# Side-chain substitutions in a minibinder against a bacterial sortase

A tryptophan, carried on a loop among leucine and isoleucine side chains, was the most distinctive residue of the site examined on the target, a bacterial sortase. A neighbouring strand and helix completed the surface.

Target sequence: MILYHGSNVEVRRPKLLKKQRQLDFGAGFYTTSDLNQAVRWAKRTSWRLGEPNSVVSVYELRDDQILDLRTLRFKIPDQGWLRFIVANRKGLPILDSWDLIIGPVANDLTASVIDLFLDGMYDEDEAIRRLLPQKLKDQITFKTNTAIQLLEWKEAILCE

The starting binder was a helical design of 64 residues: SKEREERLAELIKQIQEALLKINEKDHDIFTKLYSIYILIMQTKSVELAEKTLKIVEETVKEMQ

Predicted complex (target, then binder):
């Protein structure tokens, strides 16, 4: 499969950072299968850092290589997914024995639902009821060096 | 209490080990049980952990 990573720089040799913010899938190297989503992340990163360039790094990951990885997968933004991303954002020390985490990525449409849930405006059932109809793209997060080493560099795309 | 925290930690460890095995065999069952595991971590409920451990152990046994 083809995977994309959006940043302010080309990432030819991805590495796990020792220090990371509390992200939706926890610490790791974040990719997506959707080029447009990676472009959005690249532009957000460049804007946040005050850097001029937005770059999408392109990798190949062979499907047969995934079979050997300990993988956590969420097919839809259900109760399990919502509890997982909230737990990670709050820094709850949940099971972290994964090589790879695959699941829906929040977009602009779902971000407001999640924010309202965190603010207590929705209960869990109401938040899920609003999330399930969304056709979200996958986020693929590499949690270990073993998993990252399977990424094959293809190219970089300079975004404008 | 300290005794409750130690028991919860041991239950959580056993649940985690069982969940890894379940994930290898049946992802749909795993996803449902993983959601409950996260709830245990949020609530610190020994009772829920004890009930869940029985379920995940029976699930692993049935998959063998």
């Amino acid at each position: 499969m083809i995977l994309y990573h959006g940043s302010n720089v080309e990432v030819r040799r991805p590495k796990l950072l020792k220090k990371q913010r509390q992200l939706d899938f926890g610490a790791g190297f974040y990719t997506t299968s959707d080029l447009n989503q990676a472009v959005r992340w690249a532009k957000r990163t460049s804007w946040r850092l005050g850097e001029p360039n937005s770059v999408v790094s392109v990798y190949e990951l062979r499907d047969d290589q995934i079979l050997d990885l300990r993988t956590l997968r969420f097919k839809i933004p259900d109760q399990g997914w919502l509890r997982f991303i909230v737990a990670n954002r709050k820094g709850l020390p949940i099971l972290d024995s994964w090589d790879l985490i695959i699941g829906p990525v929040a977009n602009d449409l779902t971000a407001s639902v999640i924010d309202l849930f965190l603010d207590g405006m929705y209960d869990e059932d109401e938040a899920i009821r609003r999330l399930l109809p969304q056709k979200l793209k996958d986020q693929i997060t590499f949690k270990t060096n073993t998993a990252i080493q399977l990424l094959e560099w293809k190219e970089a795309i300079l975004c404008e | 209490s300290k005794e409750r925290e130690e028991r919860l930690a041991e239950l959580i460890k056993q649940i985690q080990e069982a969940l890894l095995k379940i994930n290898e065999k049946d992802h749909d069952i795993f996803t449902k049980l993983y959601s409950i595991y996260i709830l245990i971590m949020q609530t610190k409920s020994v009772e829920l952990a004890e009930k869940t451990l029985k379920i995940v152990e029976e699930t692993v046994k049935e998959m063998q």

Each trial made one substitution in the incumbent, the best design up to that point. All structures and binding outcomes were computational estimates, and none was measured.

## Isoleucine 38 to histidine

The first trial changed isoleucine 38 to histidine in the binder's second helix, where the isoleucine rested against the target's Arg83 and Phe84. Predicted affinity decreased sharply, and the starting design was retained. The variant could not be placed reliably on the target, possibly because a flat, polar ring suited this spot less well than a branched hydrocarbon.

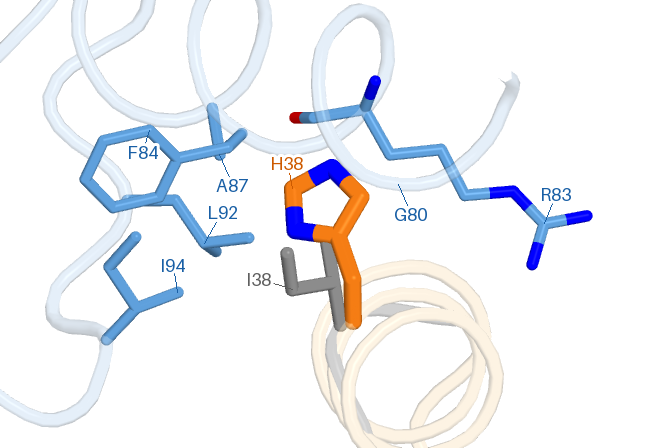
Isoleucine 38 (gray) to histidine (orange), overlaid on the incumbent's pose, with target residues including Arg83 and Phe84 in blue. Each close-up shows one of several predicted models, with close polar atoms joined by dashes; the text goes by what most predictions agree on, which may be fewer bonds.

## Valine 56 to alanine

The substitution of valine 56 to alanine shortened a third-helix residue that had no consistent contact with the target. The modelled interaction was essentially unchanged, and valine stayed. Alanine also lay away from the interface. The binder's Leu39 lost its contact with target Arg83, for no evident reason.

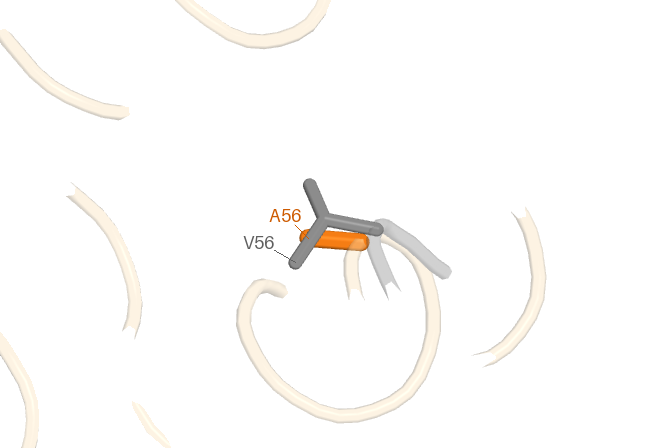
Valine 56 to alanine, with no target residue near enough to be drawn.

## Leucine 20 to phenylalanine

In the first helix, changing leucine 20 to phenylalanine enlarged a side chain that lay against the target's Leu95. Predicted affinity held steady, so the incumbent remained. The ring leaned on target Arg70 instead, which suggested an exchange between contacts of similar value.

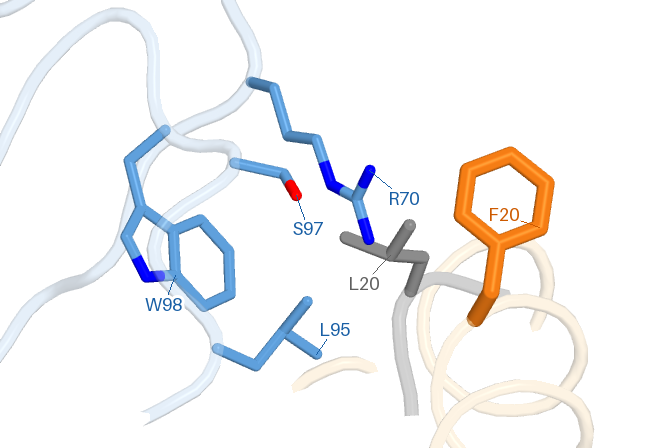
Leucine 20 to phenylalanine, with target Arg70, Leu95, Ser97 and Trp98.

## Tyrosine 34 to arginine

The next trial changed tyrosine 34 to arginine in the second helix, where the ring nestled among the target's Leu72, Phe84, Leu95 and Trp98. The modelled interaction became far weaker, and the substitution was discarded. No dependable bound arrangement emerged. A flexible, charged side chain was probably a poor replacement for an aromatic ring in such hydrophobic surroundings.

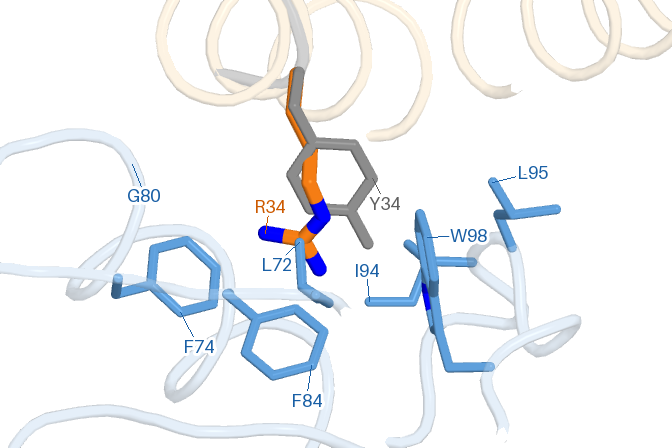
Tyrosine 34 to arginine, overlaid on the incumbent's pose, among target residues including Leu72, Phe84, Leu95 and Trp98.

## Tyrosine 37 to phenylalanine

One helical turn along, tyrosine 37 to phenylalanine removed only a hydroxyl group. The tyrosine had covered the target's Ile94 and Leu95 and formed a hydrogen bond to the Leu95 backbone. Predicted affinity decreased, and tyrosine was kept. The variant's position on the target was uncertain, but since the ring was preserved, the missing hydrogen bond was the likeliest cause.

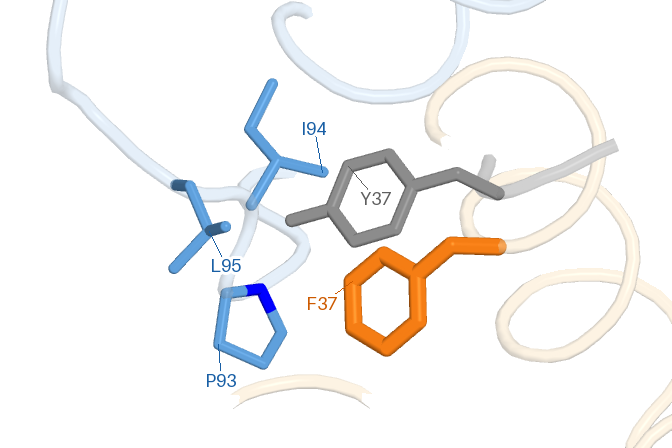
Tyrosine 37 to phenylalanine, beside target Pro93, Ile94 and Leu95.

## Isoleucine 38 to aspartate

Changing isoleucine 38 to aspartate put a short acid where the binder met the target's Arg83 and Phe84. A large decrease in predicted affinity followed, leaving the incumbent in place. The model gave no trustworthy complex. Although aspartate can pair with arginine, the cost of burying a charge and losing nonpolar contact presumably outweighed any attraction.

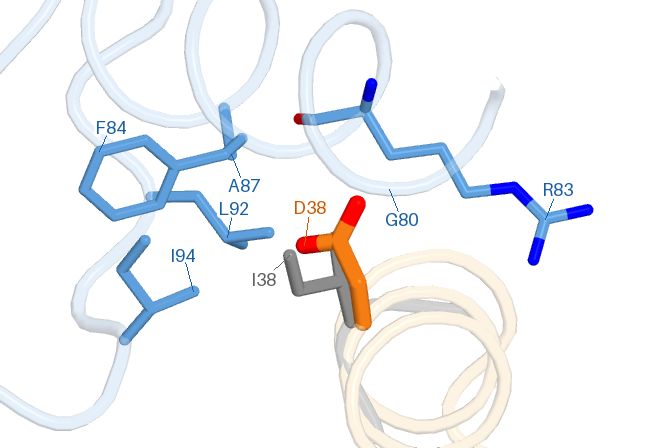
Isoleucine 38 to aspartate, overlaid on the incumbent's pose, near target Arg83, Phe84 and Ala87.

## Phenylalanine 30 to glutamate

The substitution of phenylalanine 30 to glutamate replaced a second-helix ring that touched the target's Leu72 and Trp98. The modelled interaction got much weaker, and the variant was set aside. Its binding geometry was unresolved. A carboxylate prefers water and was unlikely to cover those nonpolar side chains as the ring had.

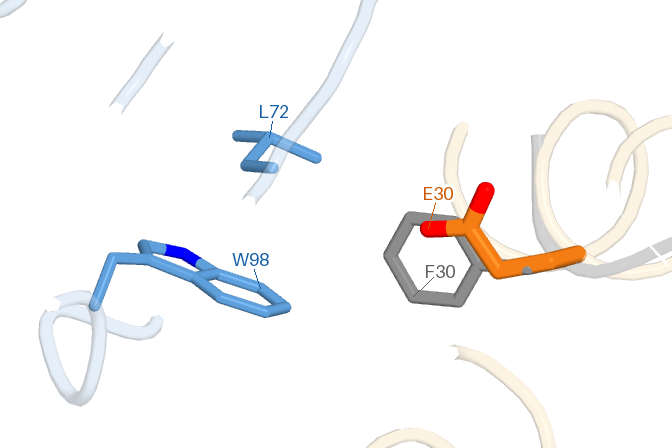
Phenylalanine 30 to glutamate, overlaid on the incumbent's pose, with target Leu72 and Trp98.

## Isoleucine 36 to threonine

Also in the second helix, isoleucine 36 to threonine altered a residue that only grazed the target's Arg83. Predicted affinity increased, and this variant became the incumbent. Threonine made equally marginal contact with Arg83, so the contacts did not explain the gain. A smaller, more polar residue may have suited the edge of the interface.

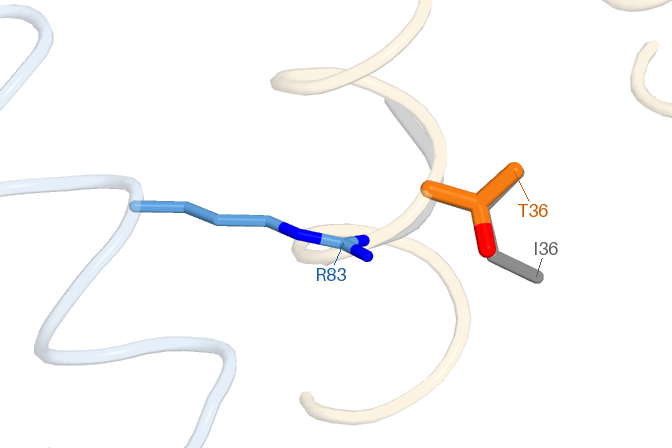
Isoleucine 36 to threonine, near target Arg83.

## Tyrosine 34 to alanine

With Thr36 now in the binder, tyrosine 34 to alanine removed a ring that, in this incumbent, bore on the target's Leu72 and Phe84. Predicted affinity fell steeply, and tyrosine was retained. The variant had no well-defined placement. Because alanine introduced no charge, this result and the arginine result together implied that the tyrosine side chain itself was needed.

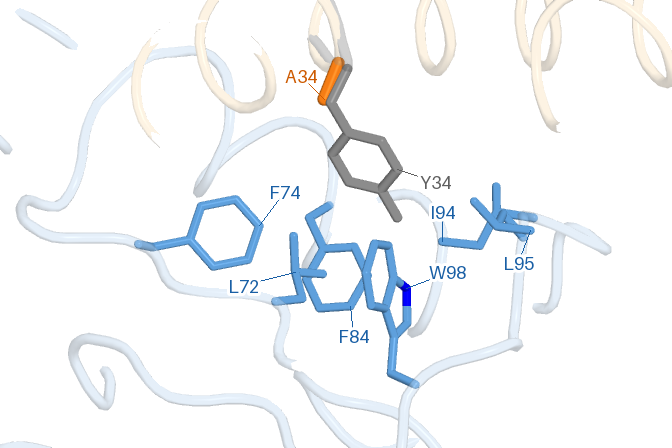
Tyrosine 34 to alanine, overlaid on the incumbent's pose, with target residues including Leu72 and Phe84.

## Asparagine 23 to histidine

In the first helix, asparagine 23 to histidine replaced a residue that hydrogen-bonded to the backbone of the target's Thr71 and lay against its Trp98. The modelled interaction became far stronger, and the substitution was carried forward with Thr36. Histidine kept both contacts, while the binder's Tyr34 gained a hydrogen bond to the backbone of target Leu95. The imidazole may have offered the tryptophan a broader face while preserving the polar link, seating the neighbouring helix more favorably.

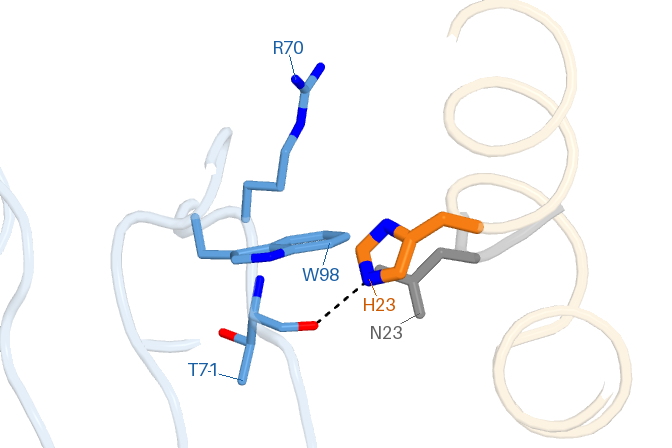
Asparagine 23 to histidine, with target Arg70, Thr71 and Trp98.

## Methionine 41 to valine

Late in the second helix, methionine 41 to valine shortened a side chain that spanned the target's Leu92, Pro93 and Ile94. There was no appreciable change in predicted affinity, and methionine stayed. Valine still reached Pro93 and Ile94 but not Leu92, a contact that therefore appeared dispensable at this position.

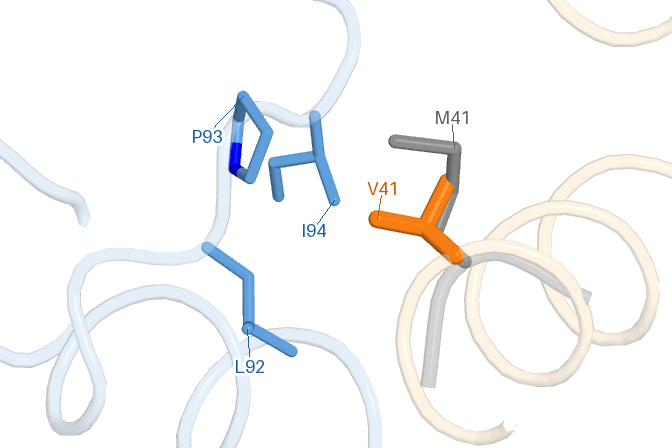
Methionine 41 to valine, alongside target Leu92, Pro93 and Ile94.

## Threonine 31 to leucine

The substitution of threonine 31 to leucine lengthened a second-helix residue that merely brushed the target's Arg73. The modelled interaction got stronger, and Leu31 joined His23 and Thr36 in the incumbent. Leucine settled against target Phe74. Its longer hydrocarbon chain probably reached nonpolar surface on the strand that threonine had left unused.

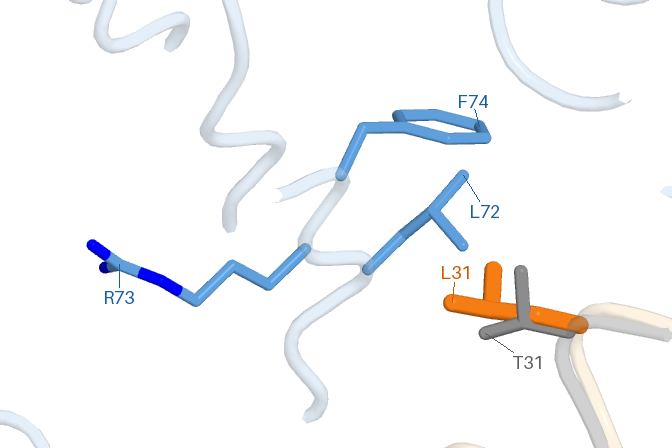
Threonine 31 to leucine, with target Leu72, Arg73 and Phe74.

## Serine 35 to alanine

Changing serine 35 to alanine removed a hydroxyl that hydrogen-bonded to the target's Gln79 and Arg83; the serine also had a backbone hydrogen bond with Arg83. Predicted affinity remained about the same, and serine was kept. Only the backbone bond survived. The side-chain bonds apparently added little, as often happens when water can satisfy the same groups.

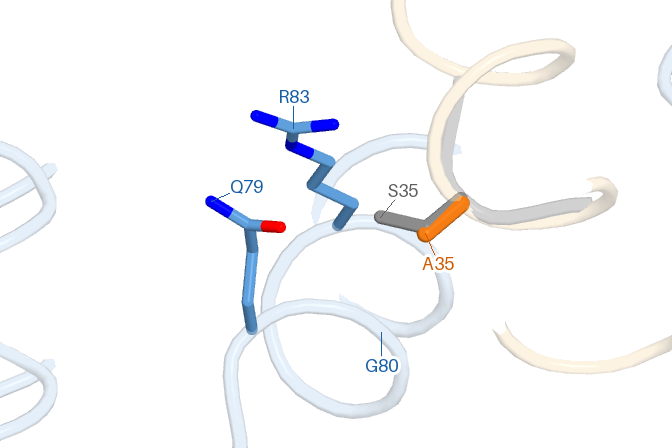
Serine 35 to alanine, beside target Gln79, Gly80 and Arg83.

## Isoleucine 38 to glutamate

The substitution of isoleucine 38 to glutamate brought a longer acid to the position against the target's Arg83 and Phe84. The modelled interaction weakened greatly, and the incumbent stood. No reliable complex was obtained. Glutamate's extra reach did not rescue the charge, consistent with a need for nonpolar contact here.

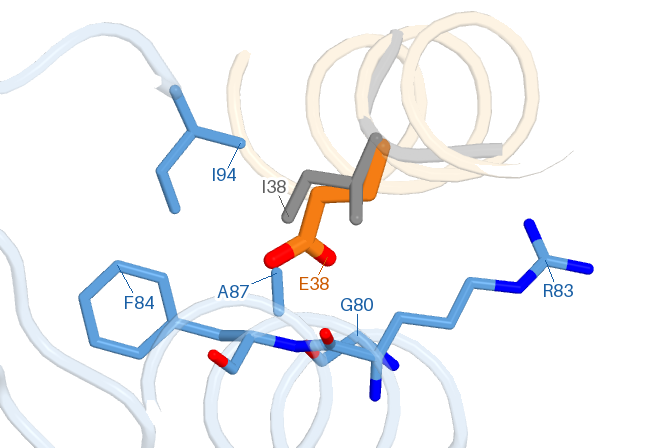
Isoleucine 38 to glutamate, overlaid on the incumbent's pose, near target Arg83, Phe84 and Ile94.

## Isoleucine 38 to tryptophan

Changing isoleucine 38 to tryptophan offered the same target residues, Arg83 and Phe84, a large and mostly nonpolar ring system. Predicted affinity decreased by a wide margin, so isoleucine remained. This variant could not be positioned with confidence either. Taken with histidine, aspartate and glutamate, it suggested that the position required a compact shape as well as hydrophobicity.

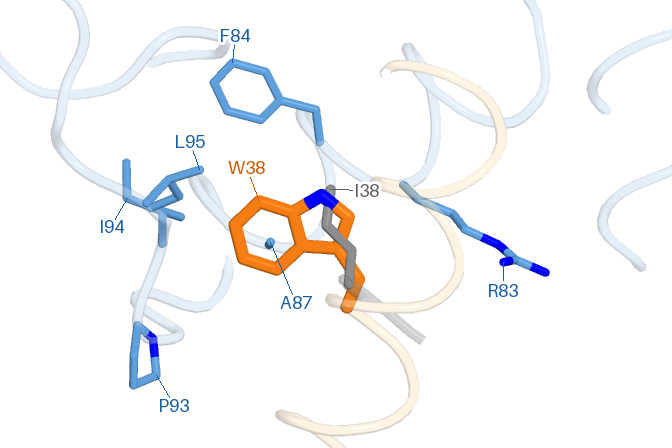
Isoleucine 38 to tryptophan, among target residues including Arg83, Phe84, Ala87 and Ile94.

## Glutamate 24 to tryptophan

In the first helix, glutamate 24 to tryptophan replaced an acid that formed a salt bridge with the target's Arg70. The modelled interaction got weaker, and the substitution was not adopted. Tryptophan lay against Arg70, and the binder's Gln16 lost contact with target Leu95. Contact with the ring seemingly could not make up for the charge pair and the lost packing.

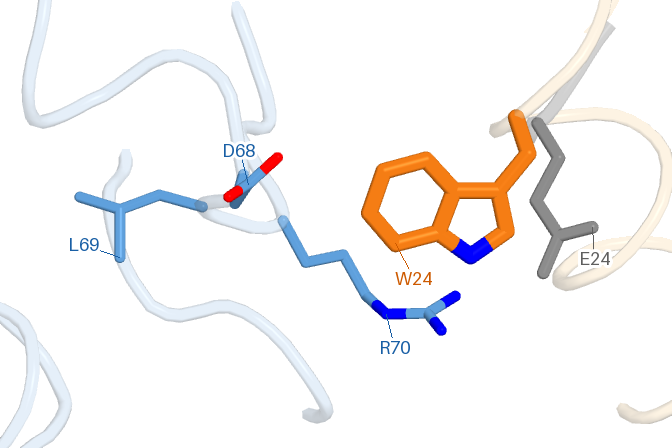
Glutamate 24 to tryptophan, with target Asp68, Leu69 and Arg70.

## The resulting design and the target's preferences

The best design combined isoleucine 36 to threonine, asparagine 23 to histidine and threonine 31 to leucine. Its interface was modelled with confidence, and its predicted affinity was far greater than that of the starting design.

Final sequence: SKEREERLAELIKQIQEALLKIHEKDHDIFLKLYSTYILIMQTKSVELAEKTLKIVEETVKEMQ

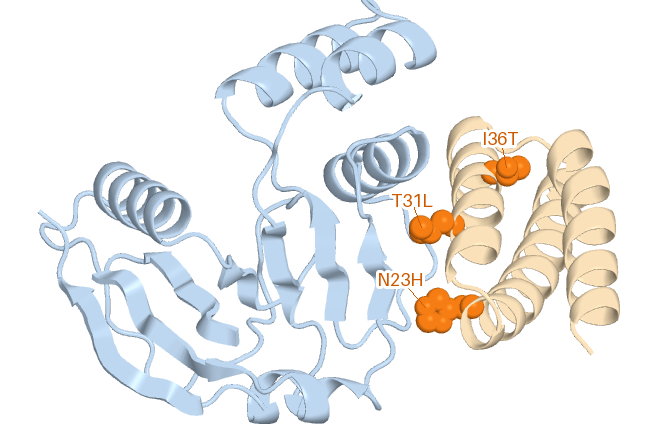
The whole final complex, with the target in pale blue, the binder in pale orange and the side chains that differ from the start as orange spheres.

The predictions favored a binder whose second helix carried a closely fitted hydrophobic face: Phe30 against the target's Trp98, Tyr34 among its Leu72, Phe84, Leu95 and Trp98, and a compact Ile38 against its Arg83 and Phe84. Leucine at binder position 31 extended that face to target Phe74. Around it, they favored rings that both packed and hydrogen-bonded to the target backbone, namely His23 with Thr71 and Tyr37 with Leu95, along with an acid at binder position 24 opposite target Arg70. Threonine was preferred to isoleucine at position 36, for reasons that remained unclear.

Binder positions 20, 35, 41 and 56 tolerated the single alternative tried at each. The predictions argued against placing charge at positions 30, 34 or 38, removing the Tyr34 ring or the Tyr37 hydroxyl, putting a polar or bulky ring at position 38, and trading the Glu24 salt bridge for aromatic bulk.